Mutating a minibinder against a Rap1a immunity protein domain

The target is a Rap1a immunity protein domain-containing protein from Betaproteobacteria.

Target sequence: MSKSSTGSRTSALVLVSALLVGQASAMSLRELQALEITEEQGENFASYYLVGVMEGALEAQLHAARNGAKAVICLKGRSLEPHMARHLFDAERQRNAGVYEADMPVSLVMTNALTQVYPC

Starting binder: MARRGRKYSREEMKAFLAGLVERELRVYRRAKKRDPSLTDEEIAAKIAMDIVPILSGEGAPMPENKELLKEVFEERGEDDLLEYIEEYLEELD

All structures here were computed, and the binding outcomes drawn from them are predictions rather than measurements.

L20M, in the binder's first helix, gave a better predicted binder than the starting design. Leucine and methionine both lay against the target's H87, but with methionine the binder's I54 also reached target L88. The flexible, unbranched side chain may have let the surfaces settle closer together. This mutant became the template, the best design so far and the basis for further mutations.

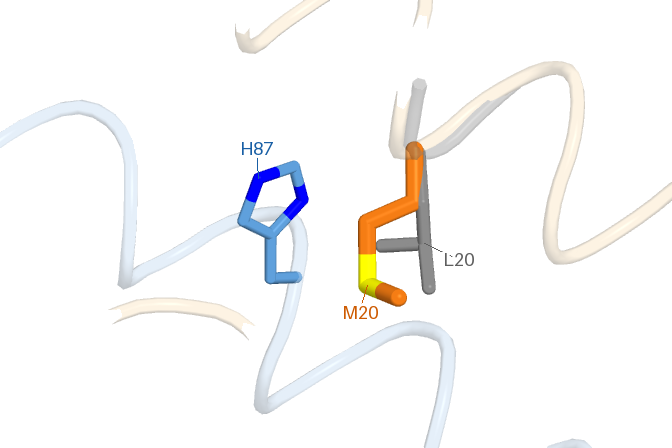
L20M beside target H87, with the old side chain in gray, the new one in orange and the target in blue. In every panel, a dashed line is a polar contact in that particular model; some don't hold up in repeat predictions, and the text doesn't count them.

V27F, further along that helix, left predicted binding about the same. The ring kept valine's contact with target H83 and extended to E81, while the binder's E24 settled against target H87. The extra contact brought no clear benefit, and V27 stayed.

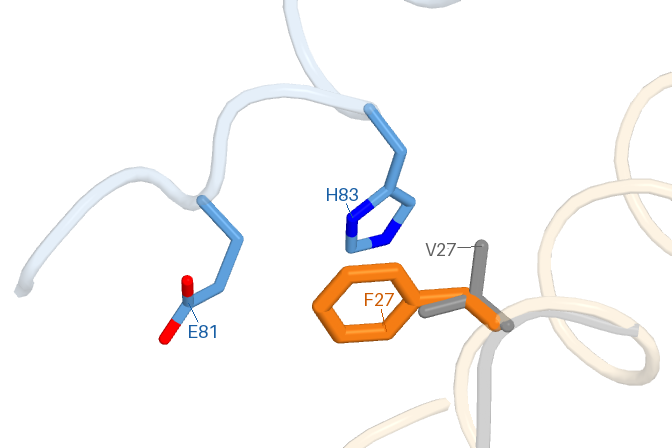
V27F with target E81 and H83.

M20L/I54V was expected to be a far weaker binder, and it could not be placed reliably on the target. In the template, I54 on the second helix nestled among target M84, H87, L88 and V117, with a backbone hydrogen bond to R95. The starting design had managed with L20, so the likelier culprit was valine, perhaps too short to fill this largely hydrophobic patch.

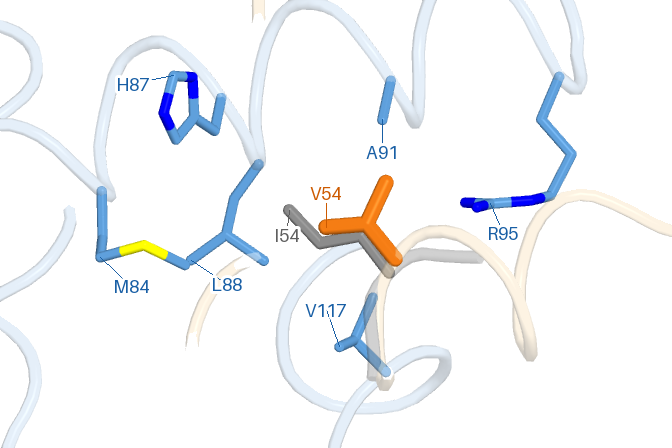
I54V laid onto the template's pose, with target M84, H87, L88, A91, R95 and V117.

R23N/I54Y was also a much poorer predicted binder, with no dependable binding arrangement. R23, on the first helix, had touched target R86 and H87 and hydrogen-bonded to the latter. Asparagine shortened that reach, while tyrosine may have crowded the patch around binder position 54. This mutant alone could not separate the two effects.

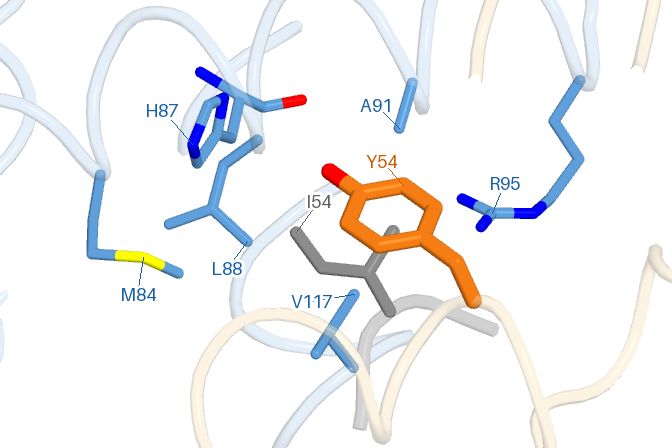
I54Y laid onto the template's pose, with target M84, H87, L88, A91, R95 and V117.

D50M, in the second helix, made a far poorer predicted binder. Aspartate had hydrogen-bonded to target H83 and rested against M84, whereas the mutant's placement was uncertain. Methionine offers hydrophobic surface but no carboxylate, which suggests that the polar link mattered.

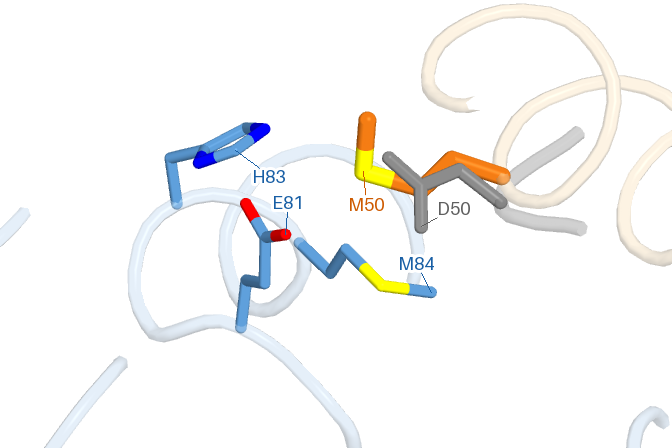
D50M with target E81, H83 and M84.

With P53W/G57T, the design was expected to be a much weaker binder, and no convincing complex emerged. Both positions lie in the second helix, where P53 had leaned on target Y118 and G57 had grazed Q116. There may have been no room for larger residues, though either mutation could have been responsible.

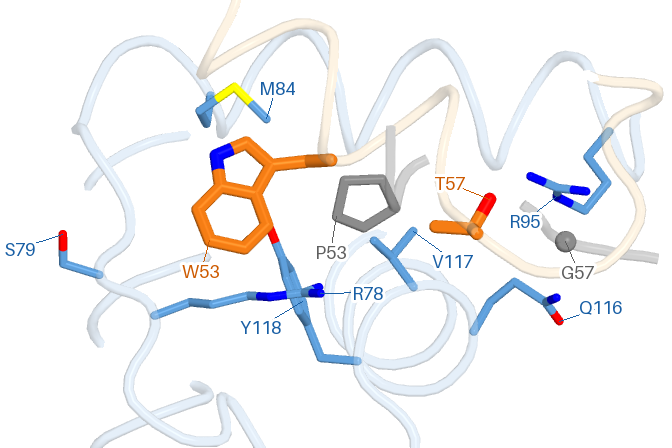
P53W/G57T with target R78, S79, M84, R95, Q116, V117 and Y118.

R23N on its own was a comparable predicted binder and was not kept. Asparagine still touched target H87 but lost the hydrogen bond to it and the contact with R86. Removing a positive charge near R86 may have offset those losses. This tolerance pointed to I54Y as the main problem in R23N/I54Y.

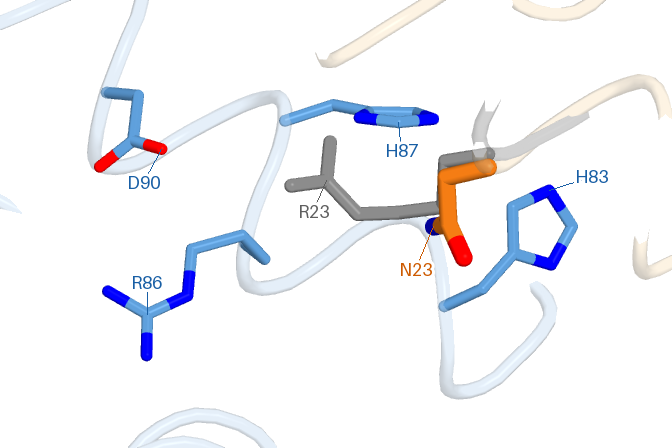
R23N with target H83, R86, H87 and D90.

E24L, in the first helix, produced a far poorer predicted binder whose position on the target was unresolved. Glutamate had hydrogen-bonded to target H83 and H87. A leucine side chain can make neither bond, so the mutation probably removed a polar anchor.

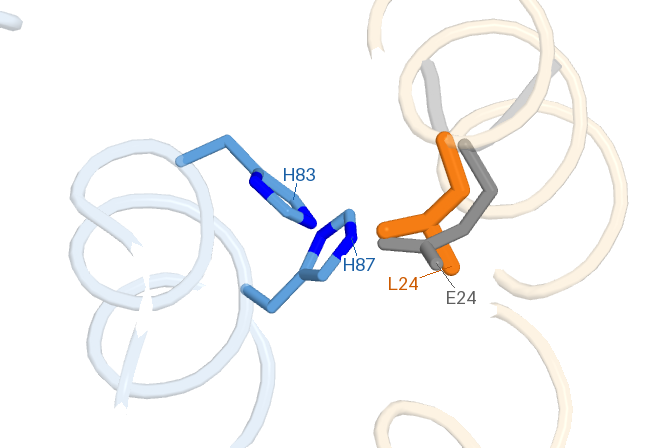
E24L laid onto the template's pose, with target H83 and H87.

M49V made little difference to predicted binding. Both side chains only brushed target R78 from the second helix, as befits a position at the rim of the interface. The template kept M49.

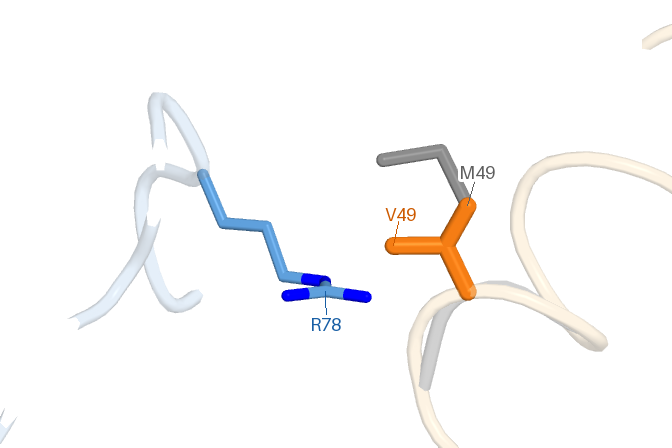
M49V with target R78.

F16Y, in the first helix, was expected to be a weaker binder. Phenylalanine had covered target D90, A91 and Q94. Tyrosine lost Q94, and a new backbone hydrogen bond between binder G5 and target A97 did not compensate. The added hydroxyl may have nudged the ring out of its preferred seat.

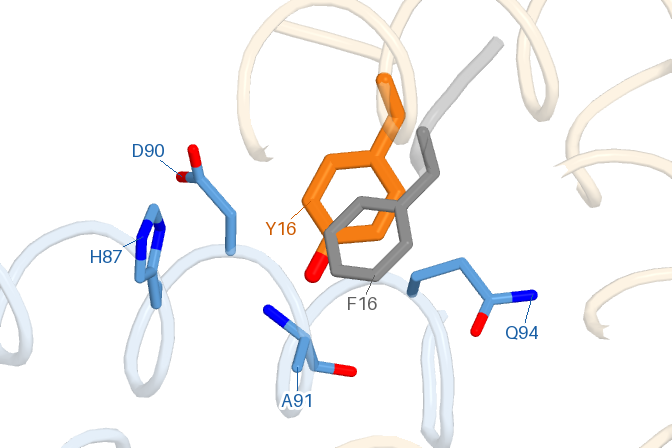
F16Y with target H87, D90, A91 and Q94.

V27L was a poorer predicted binder too. Leucine met target H83 just as valine had, so the contacts did not explain the drop. Size alone was an unlikely cause, since the larger phenylalanine had been tolerated.

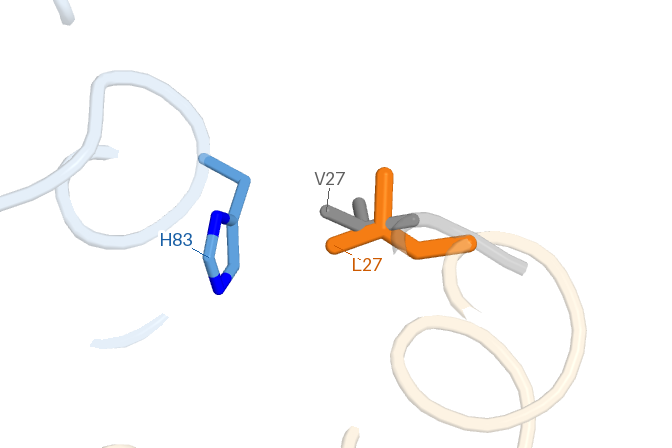
V27L with target H83.

F16L/D50V was expected to be a far weaker binder and yielded no trustworthy complex. It removed both the ring lying across target D90, A91 and Q94 and the carboxylate bonded to H83. The result echoed D50M, but the share due to F16L remained unknown.

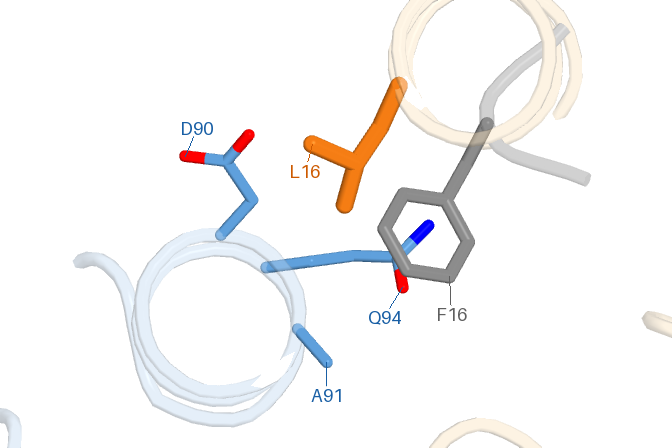
F16L with target D90, A91 and Q94.

Y8V/S56K was a far better predicted binder and became the template, with M20 carried along. Valine, in the binder's opening loop, touched target Q94 as tyrosine had, while position 56 in the second helix made no lasting target contact before or after. Elsewhere, binder R6 came to lie against target A97 and formed a backbone-to-backbone hydrogen bond with it. Binder E24 also settled against target H87, and I54 lost touch with target L88. A smaller residue may have let the loop approach, or lysine may have stabilized its helix, but neither mutation was tested alone.

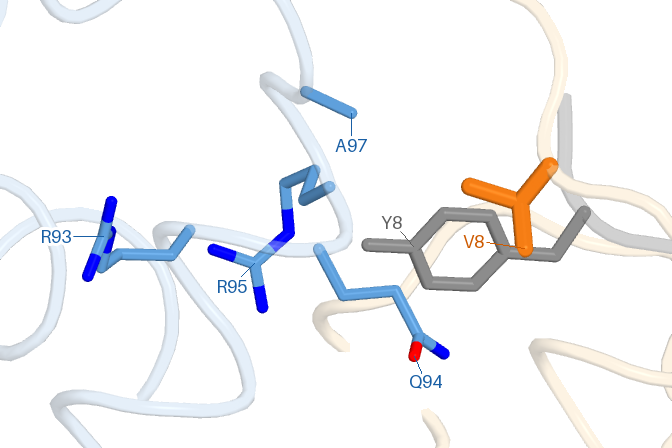
Y8V with target R93, Q94, R95 and A97.

I54H/E58Q gave a much poorer predicted binder that could not be positioned with any certainty. In this template, I54 sat against target H87 and V117, and E58, further along the second helix, only skimmed R95. A polar ring at 54 plausibly suited the site badly, although the charge lost at 58 could also have contributed.

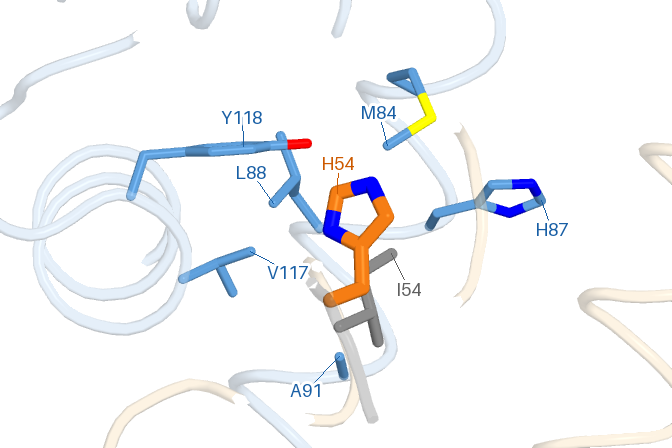
I54H laid onto the template's pose, with target M84, H87, L88, A91, V117 and Y118.

G5S, in the opening loop, left predicted binding essentially unchanged. Glycine had made glancing contact with target A97 and V99, whereas serine hydrogen-bonded to the backbone of target R95. Such a bond may do little more than replace one to water. G5 was retained.

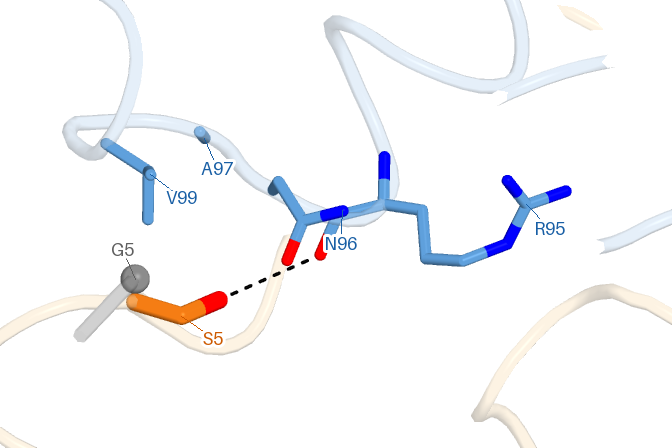
G5S with target R95, N96, A97 and V99.

N65I, in the third helix, was expected to be a stronger binder and became the template. Neither residue made sustained contact with the target. Binder Y28 gained a contact with target H83, while R6 lost its links to target A97 and the side chain of E24 sat less snugly against target H87. Any benefit was presumably indirect, perhaps through the way the binder's helices fitted together.

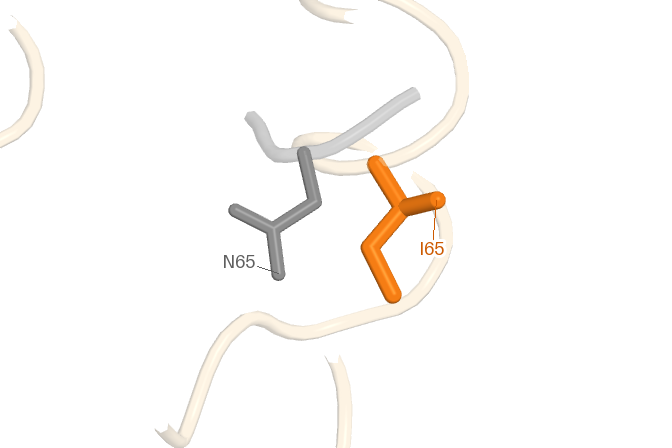
N65I with the old binder laid onto the new pose and no target residue close enough to draw.

M20L made this template a poorer predicted binder, so methionine stayed. Both residues again rested on target H87, and the contacts did not reveal the difference. The preference nonetheless matched the one seen with L20M in the starting design.

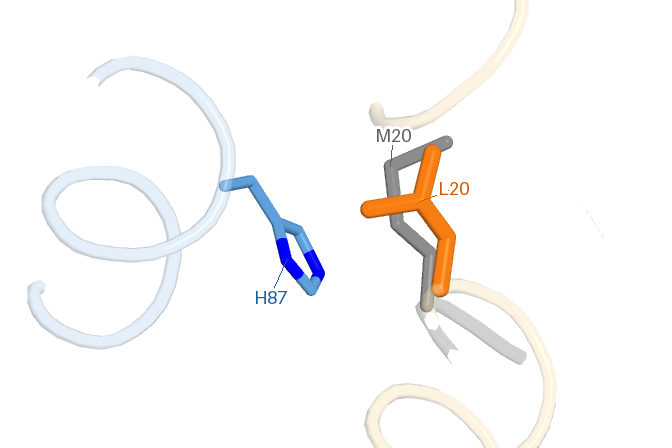
M20L with target H87.

The best design overall carried Y8V/L20M/S56K/N65I. It was expected to be a far stronger binder than the start, and its interface was modeled with confidence.

Final binder: MARRGRKVSREEMKAFLAGMVERELRVYRRAKKRDPSLTDEEIAAKIAMDIVPILKGEGAPMPEIKELLKEVFEERGEDDLLEYIEEYLEELD

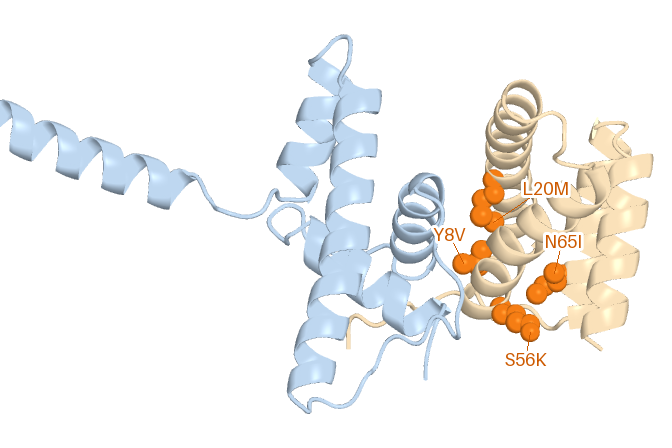
The final complex, with the target in pale blue, the binder in pale orange and side chains that differ from the start as orange spheres.

For this target, the predictions favored polar anchors beside closely fitted hydrophobic side chains. The anchors were the binder's acidic E24, hydrogen-bonded to target H83 and H87, and D50, bonded to H83. Around them, the preferred binder residues were methionine at 20 against target H87, phenylalanine at 16 across D90, A91 and Q94, and isoleucine at 54 among M84, H87, L88 and V117. Binder V27 and Y28 lay against target H83, while the compact P53 and G57 met target Y118 and Q116. The pair V8 and K56 was also favored, as was I65, although only V8 steadily touched the target.

The predictions argued against hydrophobic replacements for either acid, tyrosine at 16, and leucine at 20 or 27. Every mutant that replaced I54 fared badly, as did enlarging 53 and 57 together, though that evidence came from paired mutations. Positions 5, 23 and 49 tolerated the changes tried, and an added contact or hydrogen bond was not by itself enough to improve predicted binding.